Mutating a nanobody against a Death-on-curing family protein

The target is a Death-on-curing family protein from Actinomycetota: MTRGRTVYVTLDQWIYVAAEVLGADAATIRRTANLNLIDSALHAPAAGFGEQDLYPDLITQAAVLCWHLVNNHGLPDGNKRCAFVATVVFLRRNNVEWIAPGTDDAVTTMVAVAAKQLDITGLAGWIRSHTT

The starting nanobody, numbered sequentially along its chain, is: QVQLVESGGGLVQPRGSLRLSCAASGFTFSSYVMSWYRQAPGKEREMVSTITPNGSGTNYSDSVKGRFTISRDNAKNTVYLHMNSLKPEDTAVYYCNAVNDKDRPWGQGTQVTVSS

The predicted pose of the binder on its target:
Amino acid sequence: MTRGRTVYVTLDQWIYVAAEVLGADAATIRRTANLNLIDSALHAPAAGFGEQDLYPDLITQAAVLCWHLVNNHGLPDGNKRCAFVATVVFLRRNNVEWIAPGTDDAVTTMVAVAAKQLDITGLAGWIRSHTT
Amino acid sequence: QVQLVESGGGLVQPRGSLRLSCAASGFTFSSYVMSWYRQAPGKEREMVSTITPNGSGTNYSDSVKGRFTISRDNAKNTVYLHMNSLKPEDTAVYYCNAVNDKDRPWGQGTQVTVSS
Repeated sequence: MTRGRTVYVTLDQWIYVAAEVLGADAATIRRTANLNLIDSALHAPAAGFGEQDLYPDLITQAAVLCWHLVNNHGLPDGNKRCAFVATVVFLRRNNVEWIAPGTDDAVTTMVAVAAKQLDITGLAGWIRSHTT
Repeated sequence: QVQLVESGGGLVQPRGSLRLSCAASGFTFSSYVMSWYRQAPGKEREMVSTITPNGSGTNYSDSVKGRFTISRDNAKNTVYLHMNSLKPEDTAVYYCNAVNDKDRPWGQGTQVTVSS
């Protein structure tokens, strides 16, 4: 049984996020980003086989989104910041209330994701602790 | 001046249990991601488990899932690895690691030996 009501971050929405985070216009983001890698990361949360979703709960999907945006290296710089903001956007579009972490907590957690020390399971637990 | 000191290693029988501790000093412990790594003879160092600063996010390598539990006590600046159902394959030097945006210090390691 698939869950078809999740609102996913689109490529255009990600470009808007990246433009805001990086202080650039959308045309600059389109020229500098590897949009194939970004699009791959944006589709990862909806992955499945047959009628079974691979990531059925929203928090795990948010972690999948974040992890792939950090580690797919679609930008020359700013992947962690854009991934973090895109993850918050995903949660809010799905009516999940986000509780902002302390800055050191967020920065350190994203660094661990980028170093592949924190995997999707660990990241999901962390994201869940910042939701209601 | 950042220091990580592991303790609790030793010789243990198969199916036994052991608790490792890593005491931290010289930094704000609660702002670090903490990890346990291990290195067996002839093998590369591998990640065992990681825990986020607030303790809410944990992950484990496939080889230890269900047997090991990571925890932290930020009031005591200590991270733990509770090791259950130990196997000879768990024999290694276990290292504590701390990570933030500025540094990634390592402990000196503690030996765990699982043998009959």

All structures and effects on binding described here are computed, and none has been checked by experiment.

1. The first candidate is S35M/G57N. The binder's S35, in CDR1, hydrogen-bonds to the target's Q117, while G57, in CDR2, lies lightly against the target's L118, G122, G125 and W126. Once both mutations are made, the predicted interaction is severely undermined, and the starting design remains the current lead. No reliable binding pose emerges. Methionine gives up the serine hydroxyl, and asparagine adds bulk close to a target helix, so either could be responsible.

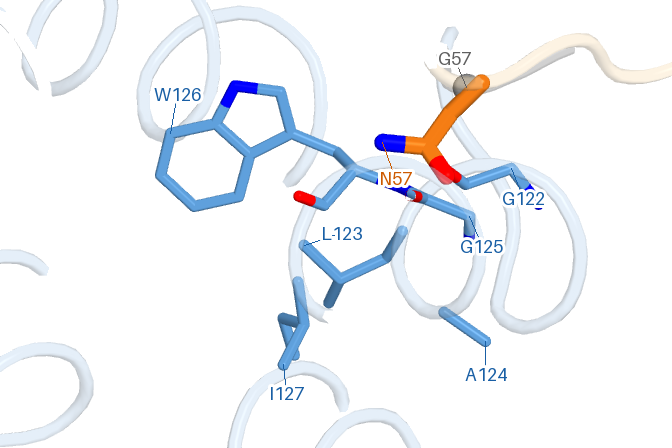
G57N near the target's G122, G125 and W126, with the variant laid onto the earlier pose; old side chains are gray, new ones orange and target residues blue. Throughout, dashed lines are the polar contacts of just the one model drawn; a bond that most other predictions lack is treated as absent in the text.

2. Next is Y32N/N59V. The binder's Y32 only grazes the target's T108, whereas N59, in CDR2, rests against target loop residues L118 and D119 and hydrogen-bonds to the backbone of Q117 and D119. Introduced into the binder, the pair compromises predicted affinity and is dropped. The complex cannot be modeled with confidence. Valine's side chain cannot form hydrogen bonds, which may matter, though losing the aromatic ring could also unsettle CDR1.

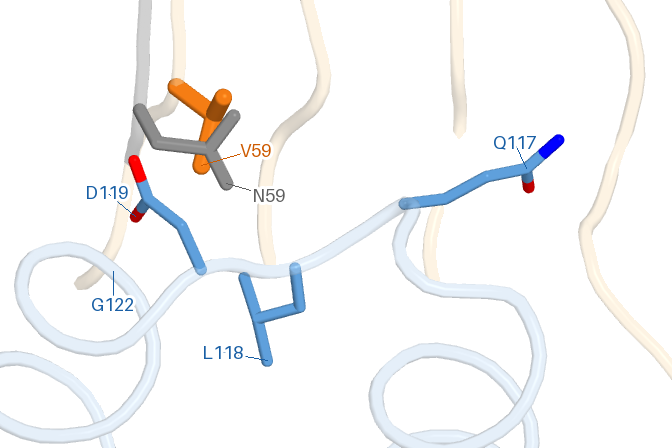
N59V beside the target's Q117, L118 and D119.

3. T52V/N59S changes two CDR2 residues: T52, which sits against the target's L118 and W126, and N59, with its bonds to the loop backbone. The bottom line is improved predicted binding, making this the current lead. V52 keeps the same partners, and S59 hydrogen-bonds to both the backbone and side chain of the target's D119. The bond from position 59 to Q117 goes, as do the binder's P53 packing with target D105 and its N54 bond to target H130. Valine plausibly suits a hydrophobic patch and serine a nearby carboxylate, but their contributions cannot be separated.

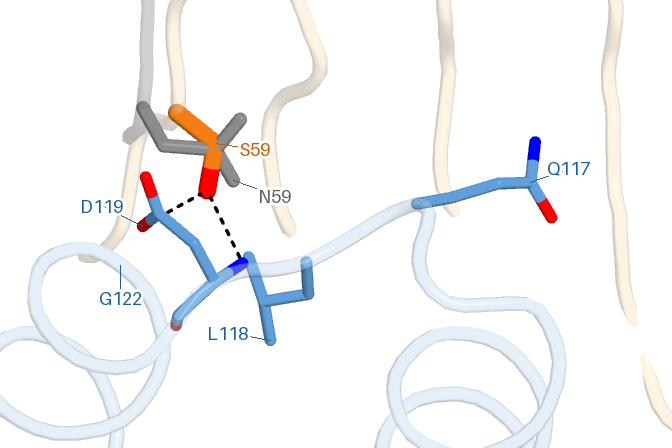
N59S with the target's Q117, L118, D119 and G122.

4. Y32F/S35R alters the binder's Y32, at the fringe of the target's T108, and S35, a hydrogen-bond partner of the target's Q117. If tested, this candidate is expected to come out far behind the current lead, so it is set aside. It has no trustworthy modeled pose. Phenylalanine removes only a hydroxyl, making the long, charged arginine the likelier culprit. Both substitutions at 35 suggest limited room near Q117, although neither is made alone.

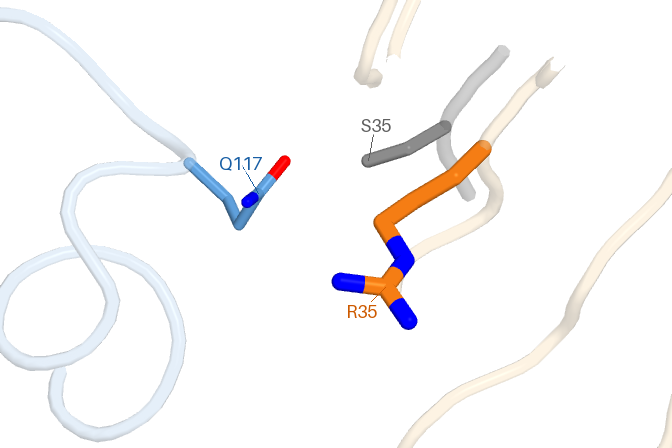
S35R next to the target's Q117.

5. D101Y replaces a CDR3 aspartate that leans on the target's V107. With this mutation made, the modeled interaction weakens, and the current lead stays. The tyrosine reaches the target's D104 as well as V107, but hydrogen bonds disappear elsewhere: from the binder's S31 backbone to target T108, and from the binder's R104 to target Q117. Those losses may outweigh the extra packing.

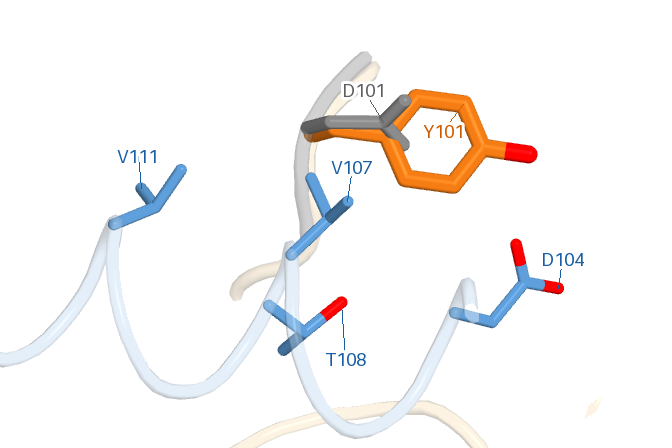
D101Y among the target's D104, V107, T108 and V111.

6. V99T changes a CDR3 valine that makes only glancing contact with the target's T108, V111 and Q117. Introduced into the binder, it improves predicted affinity and gives a new current lead. T99 hydrogen-bonds to Q117, while the binder's R104 loses its bond to that residue. Threonine is nearly the same shape as valine, so it probably offers the glutamine a polar partner without needing more room.

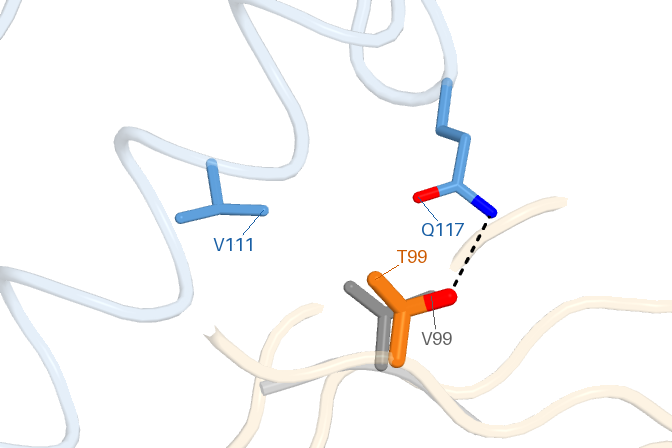
V99T near the target's V111 and Q117.

7. S56G/G57A involves neighbors in CDR2. The binder's S56 hydrogen-bonds to the target's S129, and G57 skims the helix carrying G122, G125 and W126. The bottom line here is much poorer predicted binding, and neither mutation is kept. The candidate finds no convincing placement on the target. Glycine at 56 removes the bonding hydroxyl, while even a methyl group at 57 might crowd the helix or strain the binder's turn.

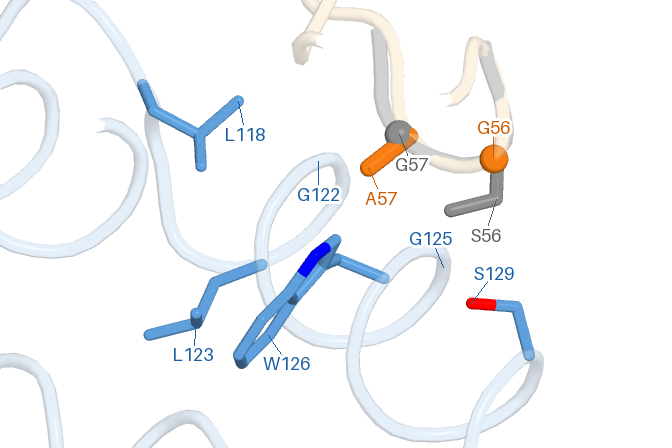
S56G/G57A laid onto the earlier pose, near the target's G122, G125, W126 and S129.

8. D101Y/R104N pairs two CDR3 mutations. The binder's D101 lies against the target's V107, and its R104 now just brushes Q117. This candidate is predicted to come out ahead, and it becomes the current lead. Y101 packs with the target's D104 and V107, hydrogen-bonds to D104, and uses its backbone to bond to T108. The binder's N104 has no lasting target contact, and the S31 backbone bond is again lost. Unlike in candidate 5, the tyrosine gains hydrogen bonds and there is no R104 bond left to lose. The difference could come from R104N, the inherited V99T or both.

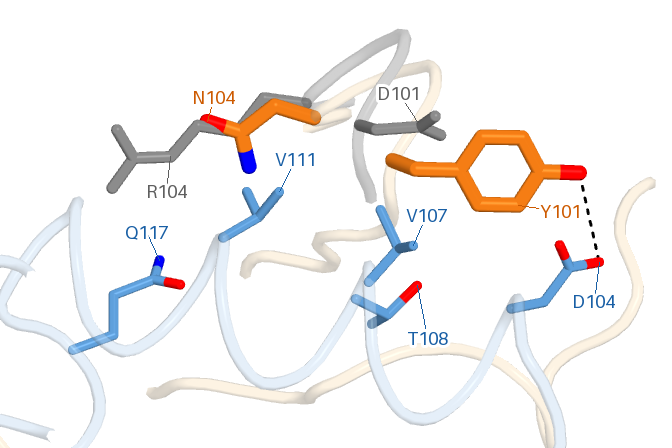
D101Y/R104N with the target's D104, V107, T108, V111 and Q117.

9. T50Y/S59T changes two CDR2 residues facing the target loop. T50 touches the target's Q117 and hydrogen-bonds to its backbone, while S59 bonds to D119. Once the pair is introduced, the computed interaction is badly undermined, leaving the current lead in place. No dependable pose is found. A tyrosine ring may be too large beside Q117, and threonine's extra methyl could disturb the fit at D119.

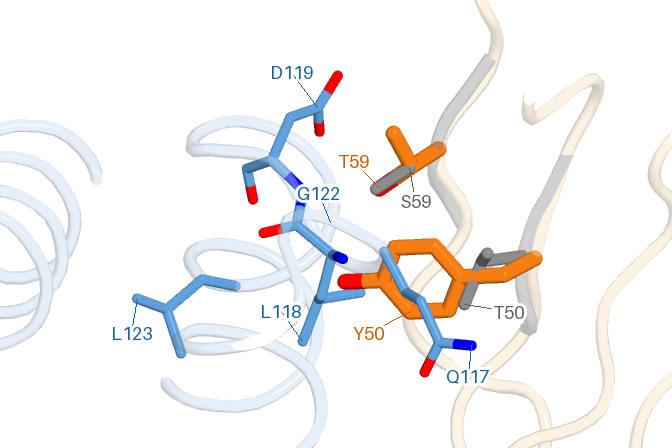
T50Y/S59T laid onto the earlier pose, beside the target's Q117, L118 and D119.

10. S56V/S59R replaces the binder serines that hydrogen-bond to the target's S129 and D119, respectively. Together they give a sharply compromised predicted affinity and are discarded. How this candidate would sit on the target is uncertain. Valine cannot replace the hydroxyl at 56, and although arginine complements an aspartate in charge, it may be too long for a spot that serine already reaches.

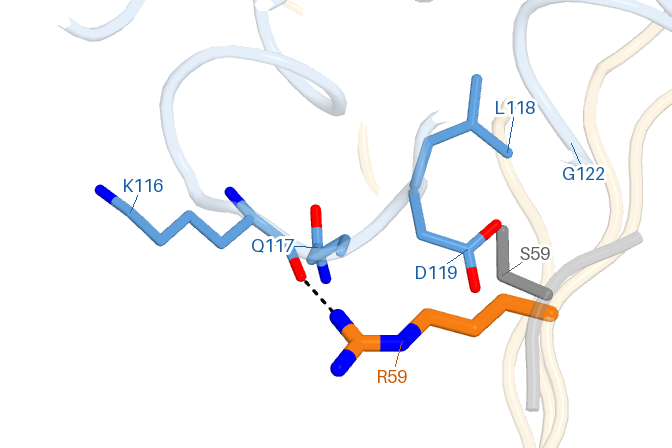
S59R by the target's K116, Q117, L118 and D119.

11. V52M/P53N changes the binder's V52, nestled against the target's L118 and W126, and P53, which has only slight contact with the target's D105. The bottom line is far poorer predicted binding, so the current lead holds. M52 keeps its partners and adds the target's T109, and N53 hydrogen-bonds to D105, but the binder's S56 loses its bond to S129. These contacts hardly explain so large a drop. A longer side chain, or the loss of proline's rigidity, may distort CDR2.

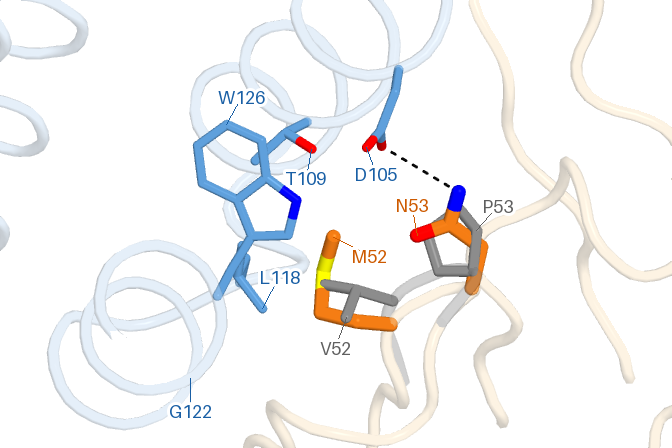
V52M/P53N with the target's D105, T109, L118 and W126.

12. V52A shortens that same valine against the target's L118 and W126. If tested, it is expected to fall behind the current lead, and valine is retained. A52 still meets W126 but no longer packs with L118, which the binder's T50 now contacts. Alanine probably leaves this hydrophobic patch underfilled.

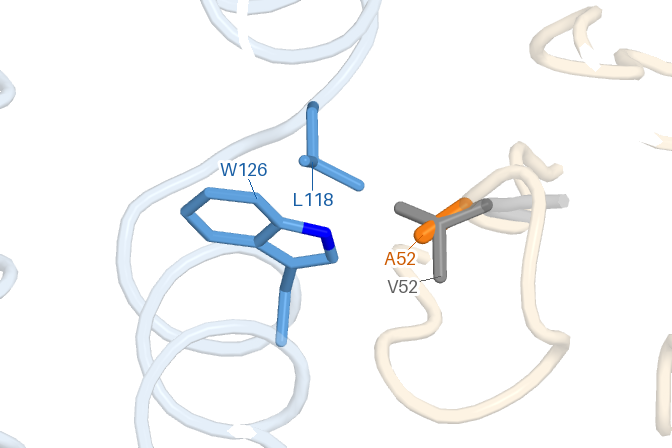
V52A facing the target's L118 and W126.

13. T58P/S59P places consecutive prolines in CDR2, where the binder's T58 makes a backbone-to-backbone hydrogen bond with the target's G122 and S59 bonds to D119. With both in place, the predicted interaction is greatly weakened, and the pair is not carried forward. The modeling settles on no credible pose. Proline lacks both a backbone NH and a hydroxyl, and it restricts the chain's shape, so this stretch probably can no longer line up with the target.

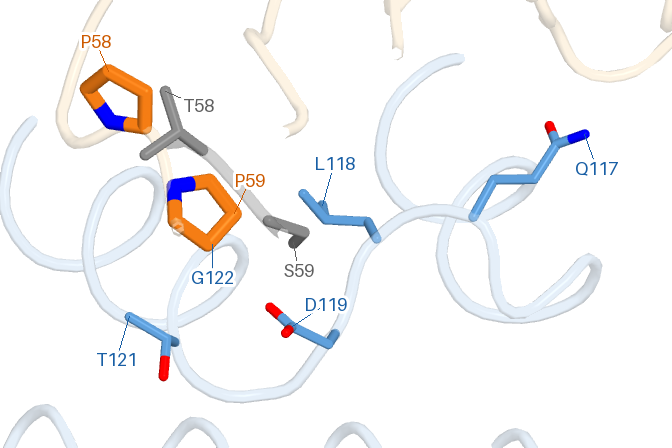
T58P/S59P near the target's D119, T121 and G122.

14. S31K/T50A changes the binder's S31, now only grazing the target's T108, and T50, which touches Q117 and bonds to its backbone. Introduced together, they improve predicted affinity, and this candidate takes over as the current lead. K31 stays peripheral, and A50 keeps contact with Q117 without the hydrogen bond. The binder's S56 gains a bond to the backbone of the target's G125. A smaller residue at 50 may let CDR2 settle against the helix, but the lysine could also contribute.

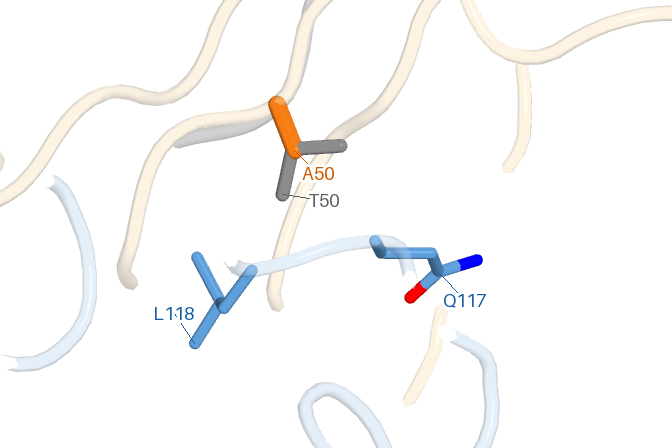
T50A beside the target's Q117 and L118.

15. V52F/G57A enlarges the binder's V52, against the target's L118 and W126, and G57, close to G122, G125 and W126. The bottom line is a large loss of predicted binding, and the current lead is unchanged. No well-defined pose results. Phenylalanine may overfill the patch, and every candidate that replaces G57 has fared badly, though always with a second mutation present.

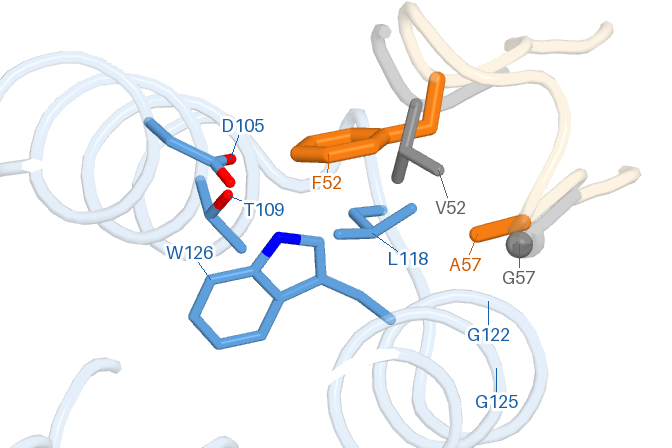
V52F/G57A with the target's L118, G122, G125 and W126.

The best design overall is candidate 14, which carries S31K/T50A/T52V/N59S/V99T/D101Y/R104N. It has a confidently modeled interface and is predicted to bind far better than the starting nanobody.

Its sequence is: QVQLVESGGGLVQPRGSLRLSCAASGFTFSKYVMSWYRQAPGKEREMVSAIVPNGSGTSYSDSVKGRFTISRDNAKNTVYLHMNSLKPEDTAVYYCNATNYKDNPWGQGTQVTVSS

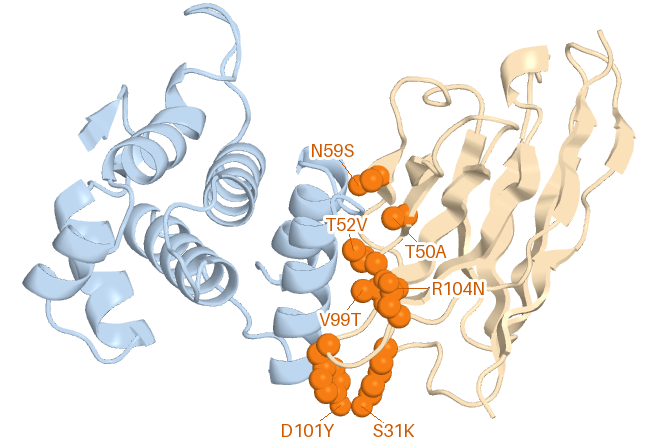
The final complex, with the target pale blue, the binder pale orange and side chains that differ from the start shown as orange spheres.

So what does this target want? Around its Q117 to D119 loop, the predictions favor compact side chains and well-placed polar groups. The target's Q117 hydrogen-bonds to the binder's Y37, N97 and T99 and is flanked by M47 and A50, while D119 pairs with a serine at binder position 59. Threonine at 99 is the one gain isolated by a single mutation.

Against the target's L118 and W126, the predictions favor a medium-sized hydrophobic residue, valine, at binder position 52. Along the adjoining helix, they favor keeping the binder's N54 and S56 for S129, glycine at 57, and the T58 backbone bond to G122. On the helix spanning target D104 to A112, the binder's V33 and N100 provide packing, and Y101 adds both packing and hydrogen bonds, though it is favored only alongside T99 and N104.

The models argue against shrinking binder position 52 to alanine. More tentatively, since the evidence comes from paired mutations, they disfavor bulky residues at 35, 50, 52 and 59, any side chain at 57, loss of the hydroxyl at 56, and prolines at 58 and 59.